An aspartate stands out in this site, a charged side chain on a strand among aromatic and aliphatic neighbours. It belongs to the target, a SnoaL-like domain-containing protein from Paenibacillaceae, and the binder designed against it is a nanobody. Every structure described here, and every gain, loss or tie, is computed rather than measured.

Target sequence: MMSREMKDMIDSYVQAYNTFDIEGMMSFLHDDITFRNIAGGEITTQTQGIQQFRELAQQSAAMFAVRCQTITGYNMSDNCIEVGITYTGTFAVDLPNGYKSGERLELTGTSKFKIADDKIILIEDYS

Starting nanobody: EVQLVESGGGLVQPGGSLRLSCAASGVNSRNSTMGWFRQAPGKGREFVATHLLSRFIDRTNYADSVKGRFTISRDNAGNSVYLQMNSLRAEDTAVYYCLFSGIVSLTPPRPVEYWGQGTQVTVSS

In silico complex, binder last:
């Protein structure tokens, strides 16, 4: 896949995320997708296959009233694209650590995407 | 690696004051709660005070038993939290533990807790 096509795919995936379009997100994914969240060098969440990832994406969407990933930079190589991400959102629910529904969140991190068969087959979120 | 280091505990007479400090390393302290819990011998861990700090929120909470006597504060970077303890009483005797709770994932948003090793506060005449 050409670098511009990879960039356009990731941009479109992020747009689907930002608009709560779960099936739009899934349309870019390989059936065998692996998702990992890595914090402090450790995997804190992992899914295997599109069904597990869909369930996780649905859970995540339900916890926000508004959410927005903003890509701050791209680093591309063969079939791999890494992006800098600023995450912002407004919670739809209370959390145990004292956040309340309606309160804002902002985080930064990076995401790594791998492409196979013109689909995203790996997503790793680093924070 | 996340590390929380408490200091400032000790022996003090009733009515006295102590200031506890906790320094966090290996954390992103944005959008985090830091605070203090305590545990007296033979009892469970009890909430004392928390400070939720972000770009949008600066909120403190206190247990009723310490309101007006204890003040929680945080440095500008948000990596250190302090507990100023005034008008200390015998019932404040406990091991005080520092808490850090932050968001580690947005898929789904999930708080994580880290705890310090504790610092002893003893209020005795």
């Amino acid at each position: 896949m050409m670098s511009r096509e990879m960039k356009d795919m990731i941009d479109s995936y992020v747009q689907a995320y930002n608009t709560f379009d779960i099936e739009g997100m899934m349309s870019f994914l390989h059936d065998d997708i692996t998702f990992r969240n890595i914090a402090g060098g450790e995997i804190t969440t992992q899914t295997q296959g599109i069904q597990q990832f869909r369930e996780l994406a649905q859970q995540s969407a339900a916890m926000f009233a508004v959410r927005c990933q903003t890509i701050t930079g791209y680093n591309m190589s063969d079939n791999c694209i890494e992006v800098g991400i600023t995450y912002t959102g407004t919670f739809a629910v209370d959390l145990p650590n004292g956040y309340k529904s309606g309160e804002r969140l902002e985080l930064t991190g990076t995401s790594k995407f791998k492409i196979a068969d013109d689909k995203i087959i790996l997503i790793e979120d680093y924070s | 690696e996340v590390q929380l280091v408490e200091s400032g505990g000790g022996l003090v007479q009733p009515g006295g004051s102590l200031r506890l400090s906790c320094a966090a390393s290996g954390v992103n302290s944005r959008n985090s709660t830091m605070g203090w819990f305590r545990q007296a011998p033979g009892k469970g861990r009890e909430f004392v005070a928390t400070h939720l700090l972000s770009r949008f929120i600066d909120r403190t909470n206190y247990a009723d038993s310490v309101k007006g006597r204890f003040t929680i504060s945080r440095d500008n970077a948000g990596n250190s939290v302090y507990l100023q303890m005034n008008s200390l009483r015998a019932e404040d005797t406990a091991v005080y533990y520092c808490l850090f709770s932050g968001i580690v994932s947005l898929t789904p948003p999930r708080p994580v807790e880290y705890w310090g090793q504790g610092t002893q506060v003893t209020v005795s005449s």

Numbering runs sequentially along each chain and follows no antibody scheme. All mutations are in the binder, and each mutant is built on and compared with the reference, the best design so far.

## Mutant 1: F56V

The binder's Phe56, in CDR2, rests against target Arg104 and Glu106. Compared with the reference, the F56V mutant is predicted to bind more weakly. It has no reliable pose, but valine is plausibly too short to cover those long side chains as a ring does. Phenylalanine stays.

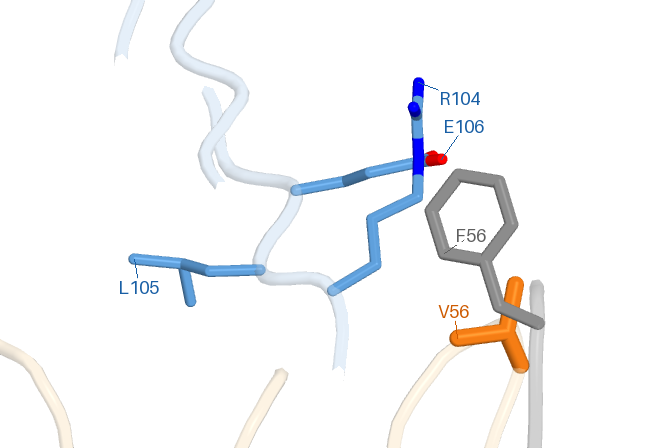
F56V beside target Arg104, Leu105 and Glu106, with the old side chain gray, the new one orange and target residues blue. Each close-up shows one of several predicted models, with close polar atoms joined by dashes; the discussion ignores those that don't recur across predictions.

## Mutant 2: L106Y, T107N, P108L

In CDR3, binder Leu106 touches target Phe64, Tyr87 and Leu107, and its backbone hydrogen-bonds to Ser60. Binder Thr107 and Pro108 lie against target Leu56 and Ser60, the threonine also meeting Phe35. Introduced together, these mutations improve predicted binding, and the mutant becomes the reference.

The new tyrosine reaches target Ile85 and Asp125 and bonds to Tyr17 and the Gly109 backbone. The asparagine hydrogen-bonds to Asp125, and the leucine meets Asn37 and Thr45. Satisfying polar groups in hydrophobic surroundings probably helps, though no single mutation can be credited.

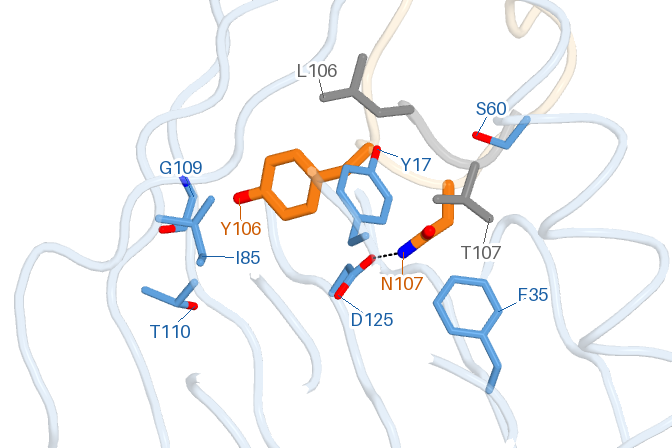
L106Y and T107N among target Tyr17, Phe35, Ser60, Ile85, Gly109 and Asp125.

## Mutant 3: R59G, V104A, S105T

Binder Arg59, in CDR2, forms a salt bridge with target Glu103 and bonds to the Gly98 backbone. In CDR3, Val104 contacts target Ala39 and Ser127, while binder Ser105 bonds to target Asn37. The combination is expected to lower affinity sharply and is dropped. No dependable pose emerges; the missing salt bridge is one possible cause.

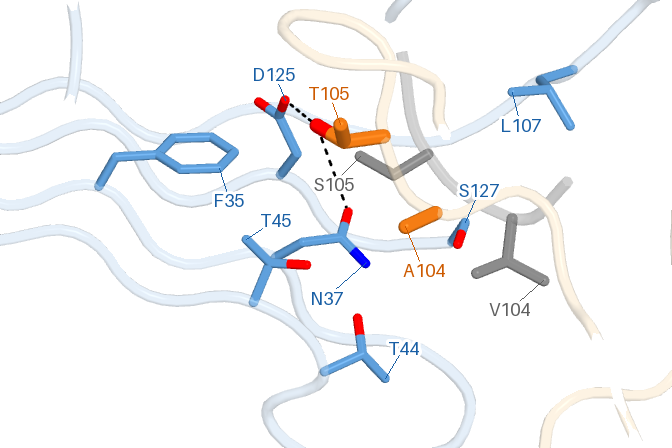
S105T and V104A near target Asn37, Asp125 and Ser127.

## Mutant 4: G102E

Gly102 of CDR3 only grazes target Asn97. With G102E, predicted affinity is essentially unaltered. The glutamate finds no lasting partner, which suggests that its charge neither earns nor costs much here. The reference keeps glycine.

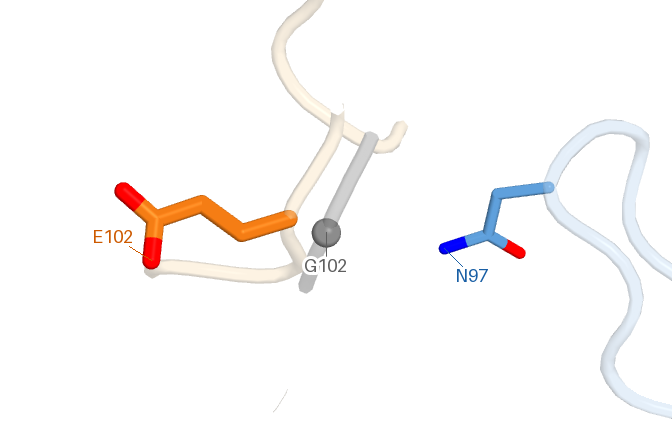
G102E beside target Asn97.

## Mutant 5: V112Y

Val112, late in CDR3, has no stable contact with the target. Against the reference, V112Y is predicted to bind more tightly, and it is carried forward.

The tyrosine makes no stable contact either, so any effect appears indirect. Binder Tyr106 gains hydrogen bonds to target Gln69, Thr108 and Asp125, while its loop neighbours lose contacts with target Ser127, Asn37 and Phe35. The loop may simply settle differently.

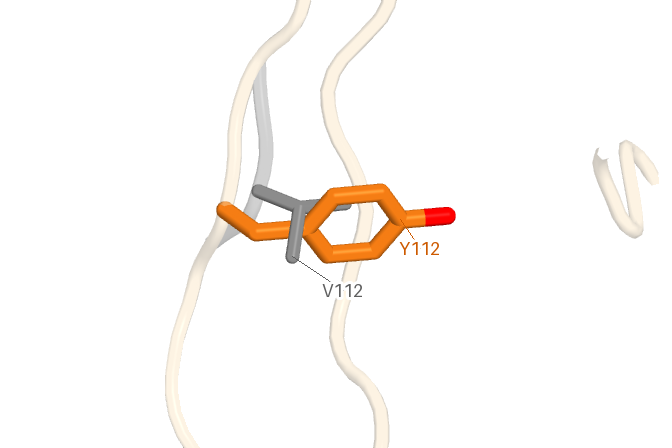
V112Y, with no target residue close enough to be drawn.

## Mutant 6: N31D, L52G, G102S

Asn31 of CDR1 bonds to the backbone of target Glu106, Leu52 of CDR2 leans on target Tyr99, and Gly102 of CDR3 skims target Asn97. Together, the mutations severely impair modelled binding and are discarded.

The aspartate bonds to Tyr99 through its backbone but brings its negative charge close to Glu106. The new glycine has no steady contact, the serine merely brushes Tyr99, and binder Ile57 loses target Tyr99 and Glu103. Repulsion and lost packing may both contribute.

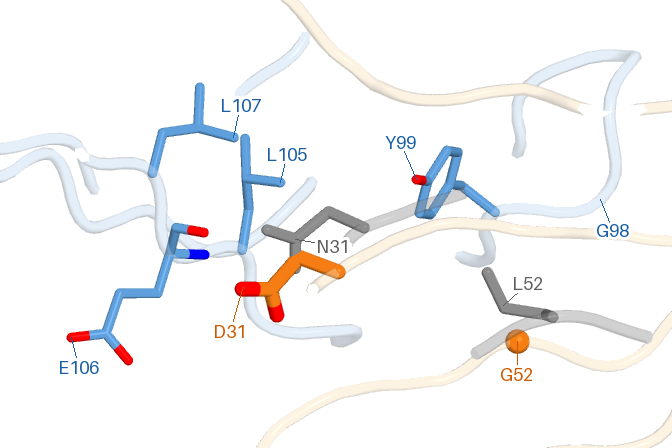
N31D and L52G near target Gly98, Tyr99 and Glu106.

## Mutant 7: I57P, Y106R

Ile57 of CDR2 lies against target Tyr99 and Glu103. Binder Tyr106 nestles among target Ile85, Tyr87 and Leu107, its backbone bonded to Tyr17, Gln69 and Asp125. This pair is expected to reduce affinity greatly and is not kept. The mutant cannot be placed with confidence. Proline may distort CDR2, and arginine would probably bury a charge where a ring fitted.

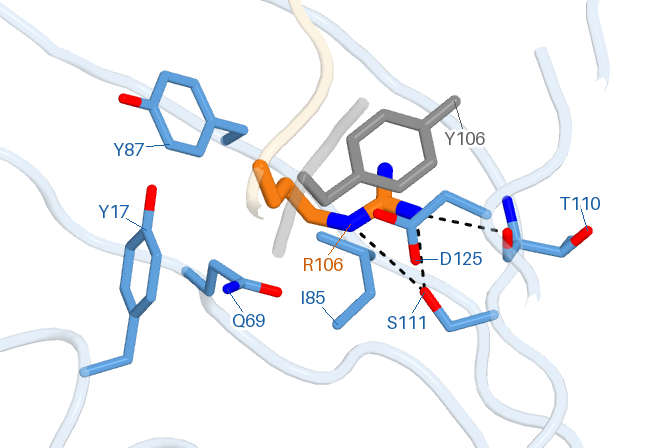
Y106R among target Tyr17, Gln69, Ile85, Tyr87 and Asp125.

## Mutant 8: I57K, I103W, N107K

Binder Ile57 covers target Tyr99 and Glu103, and Ile103 of CDR3 meets target Phe91, Tyr99 and Leu105. Binder Asn107 hydrogen-bonds to target Tyr13, Gln69, Ser111 and Asp125. Predicted affinity for this mutant is badly compromised, so the reference stands.

Without a trustworthy pose, the cause is uncertain. Lysine might pair with Asp125, but it cannot both donate and accept hydrogen bonds as an amide does, and tryptophan may be too bulky.

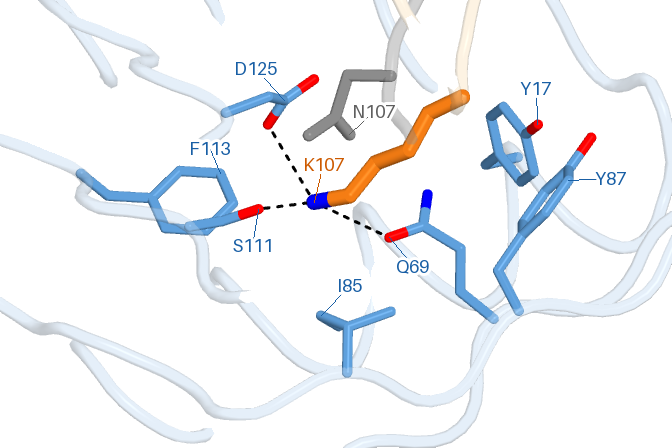
N107K near target Tyr17, Gln69, Ser111 and Asp125.

## Mutant 9: I103Y

Binder Ile103, on the hydrophobic patch of target Phe91, Tyr99 and Leu105, now changes alone. Relative to the reference, I103Y is predicted to bind far more weakly.

The tyrosine keeps Phe91 and Leu105 and trades Tyr99 for Leu95, while binder Asn107 loses target Gln69, Ser111 and Ile123. A poorer fit on this patch seems to unsettle the loop further along. Isoleucine is retained.

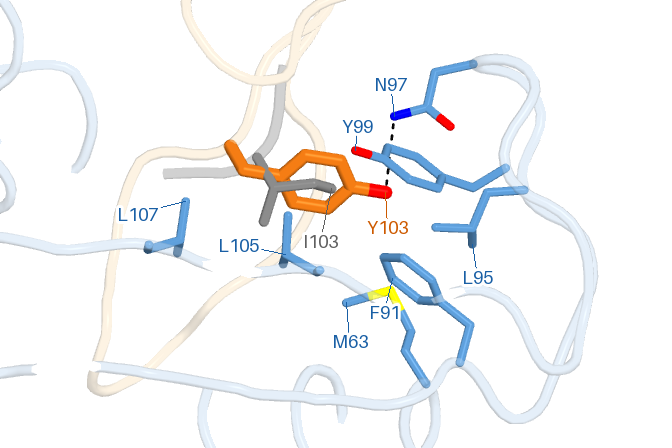
I103Y against target Phe91, Leu95, Tyr99 and Leu105.

## Mutant 10: R110D

Arg110 of CDR3 makes only glancing contact with target Thr45, Leu56 and Met63. When introduced into this binder, R110D strongly impairs predicted binding, and it is set aside.

The aspartate has no steady partner. Binder Asn107 loses target Ser111 and Ile123, although contacts appear elsewhere with target Tyr99 and Ala39. These shifts do not readily explain so large a loss; the charge reversal may act at a distance.

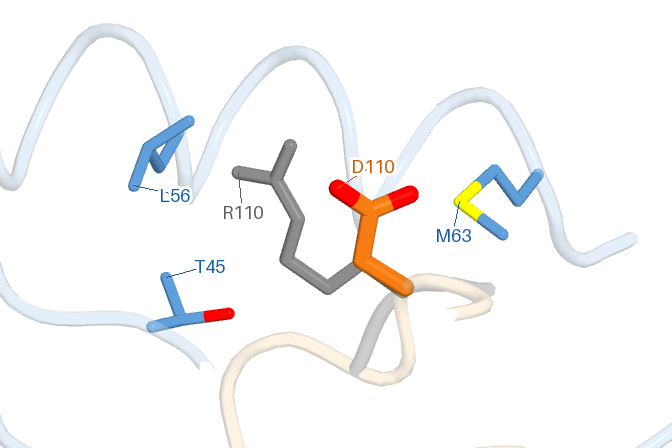
R110D near target Thr45, Leu56 and Met63.

## Mutant 11: R59F, G102S, I103L

Binder Arg59 holds target Glu103 and Gly98, binder Gly102 lies at the edge of target Asn97, and binder Ile103 occupies the patch around target Phe91. These mutations are expected to lower affinity steeply, and none is adopted. No convincing pose is found. Phenylalanine cannot form the salt bridge, and leucine branches differently from isoleucine, so either could be responsible.

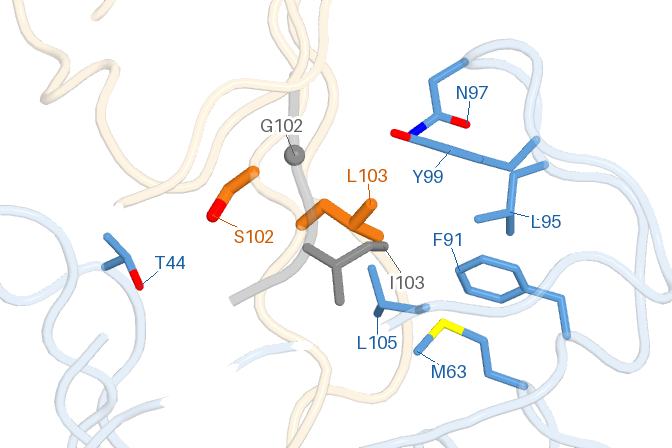
I103L and G102S near target Phe91, Asn97, Tyr99 and Leu105.

## Mutant 12: V104M, P111L

In CDR3, Val104 touches target Asn37, and binder Pro111 touches target Met63. Predicted affinity is improved, making this mutant the new reference.

The methionine lies on target Ala39, and the leucine on Pro96 and Asn97. Binder Glu1 and Gly26 gain backbone bonds with target Gly40, as does binder Ser101 with target Asn97. The longer hydrophobic side chains may seat the nanobody more snugly, but their contributions cannot be separated.

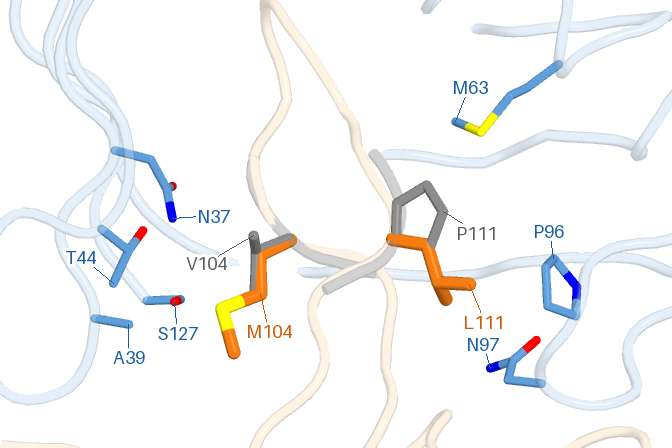
P111L and V104M with target Asn37, Ala39, Met63, Pro96 and Asn97.

## Mutant 13: L108H, Y114H

Binder Leu108 now sits among target Phe35, Phe53, Leu56 and Ala57, while Tyr114, at the end of CDR3, just reaches target Thr44. The double mutant is predicted to bind much more weakly than the reference, which is retained.

Binder His108 keeps the same neighbours and adds a hydrogen bond to target Ser60. Binder His114 has no stable contact, and the bonds to target Gly40 disappear. Burying a polar ring may cost more than its new bond repays, though either histidine could contribute.

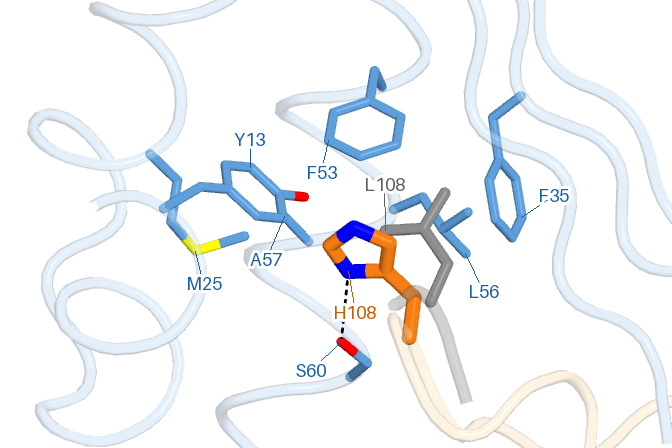
L108H among target Phe35, Phe53, Leu56, Ala57 and Ser60.

## Mutant 14: N31M, R59H, S105L

Binder Asn31 bonds to target Tyr99 and Glu106, binder Arg59 to target Gly98 and Glu103, and binder Ser105 to target Asp125. Made together, these mutations greatly impair computed binding and are left behind. The pose is unresolved, but removing polar interactions from every CDR at once is a likely cause.

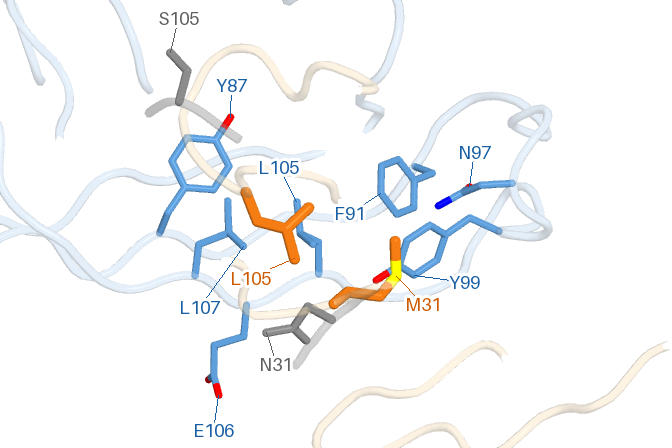
N31M and S105L, laid onto the earlier design's pose, with target Tyr87, Tyr99, Glu106 and Leu107.

## Mutant 15: I103Q

In the current reference, binder Ile103 fits against target Met63, Phe91 and Leu105. I103Q is expected to lower affinity drastically.

The glutamine leaves these partners for target Leu107. The binder also loses its bonds to target Gly40 and its packing against Arg104, while picking up contacts with Glu42. Taken with I103Y, this suggests that the patch prefers a compact, nonpolar side chain. Isoleucine stays.

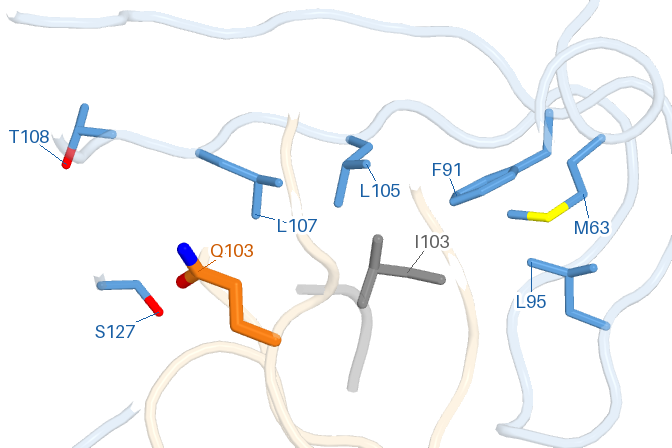
I103Q near target Met63, Phe91, Leu105 and Leu107.

## Mutant 16: F56Y

The ring of binder Phe56 still spans target Arg104 and Glu106. For F56Y, predicted affinity is about the same, and the reference is unchanged.

Tyrosine preserves the packing and adds a hydrogen bond to Glu106, which may do little more than replace one to water. Given the result with valine, the ring appears to be what matters.

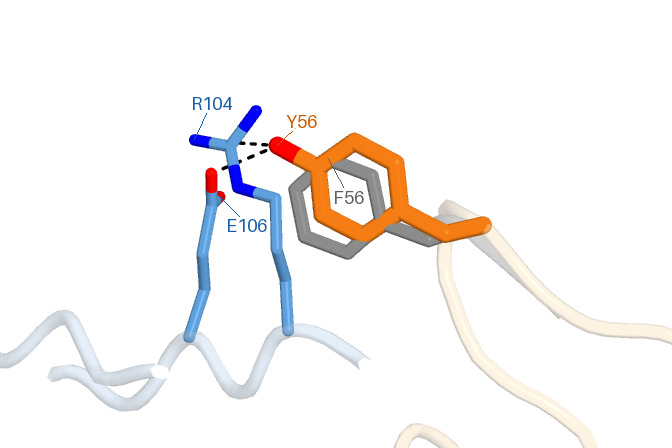
F56Y beside target Arg104 and Glu106.

## Mutant 17: N107L, L108M, L111G

Binder Asn107 bonds to target Tyr13, Gln69, Ser111 and Asp125. Binder Leu108 sits by target Phe35 and Phe53, and binder Leu111 covers target Pro96 and Asn97. Set against the reference, this mutant is predicted to bind far more weakly, and it is dropped.

It yields no reliable pose. Leucine cannot supply the amide's hydrogen bonds, and glycine removes packing while loosening the loop; both are plausible causes.

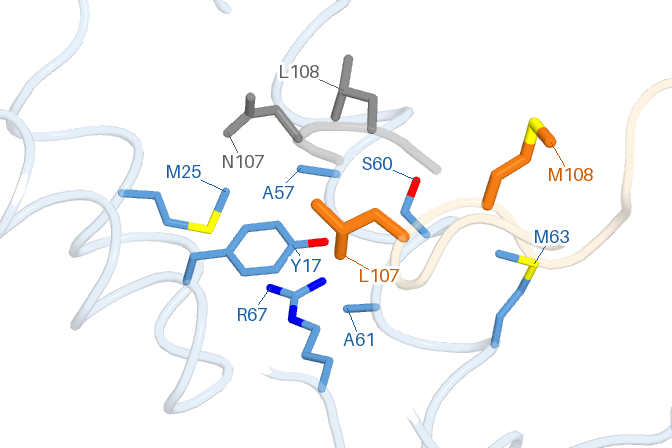
N107L and L108M, laid onto the earlier design's pose, with target Tyr17, Met25, Ala57 and Ser60.

## Mutant 18: Y112A

Binder Tyr112 by now rests on target Thr44 and hydrogen-bonds to Thr45. When introduced, Y112A has no clear effect on predicted binding, and tyrosine is kept.

Alanine gives up those contacts, and others to target Gln69 and Tyr13 are lost elsewhere in CDR3, apparently at little cost. The earlier gain may owe more to removing valine than to adding tyrosine, although the surrounding design has since changed.

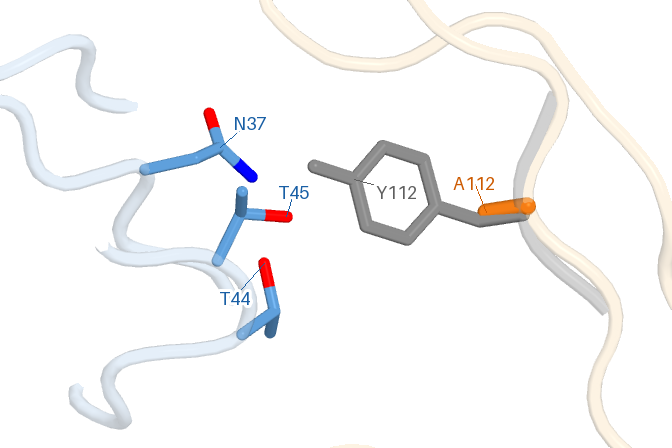
Y112A near target Asn37, Thr44 and Thr45.

## What the target asks of a binder

The best design overall is mutant 12, which carries V104M, L106Y, T107N, P108L, P111L and V112Y. Its interface is modelled with confidence, and it is predicted to bind far better than the starting nanobody.

Final sequence: EVQLVESGGGLVQPGGSLRLSCAASGVNSRNSTMGWFRQAPGKGREFVATHLLSRFIDRTNYADSVKGRFTISRDNAGNSVYLQMNSLRAEDTAVYYCLFSGIMSYNLPRLYEYWGQGTQVTVSS

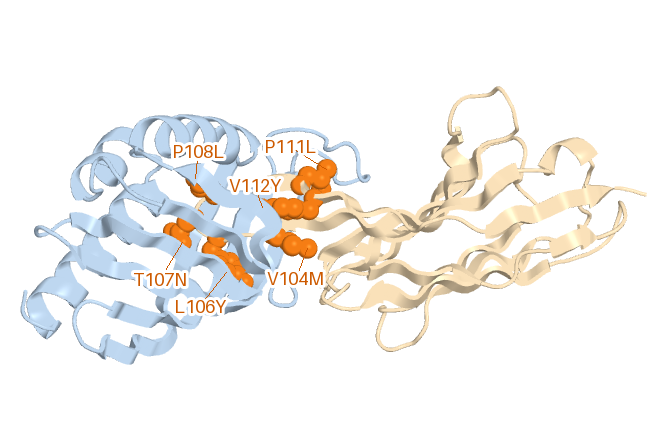
The final complex, with the target pale blue, the binder pale orange and side chains that differ from the start as orange spheres.

The predictions favor a CDR3 that matches the mixed chemistry around target Asp125. Binder position 106 takes a tyrosine against target Ile85 and Tyr87, position 107 a small amide for target Tyr13, Gln69, Ser111 and Asp125, and position 108 a leucine against target Phe35 and Phe53. The evidence supports these as a group, as it does the hydrophobic pair at binder positions 104 and 111.

Single mutations argue for a compact hydrophobe at binder position 103, an aromatic ring at 56, and arginine over aspartate at 110. Combined mutations suggest, less directly, keeping the binder's Asn31, its aliphatic Leu52 and Ile57, and the salt bridge from its Arg59 to target Glu103. Binder position 102 tolerates glutamate, and 112 tolerates alanine.

The predictions disfavor bulky or polar replacements on the hydrophobic patches, an acid beside target Glu106, and nonpolar groups in place of hydrogen-bonding partners. An extra hydrogen bond, by itself, is no assurance of better predicted binding.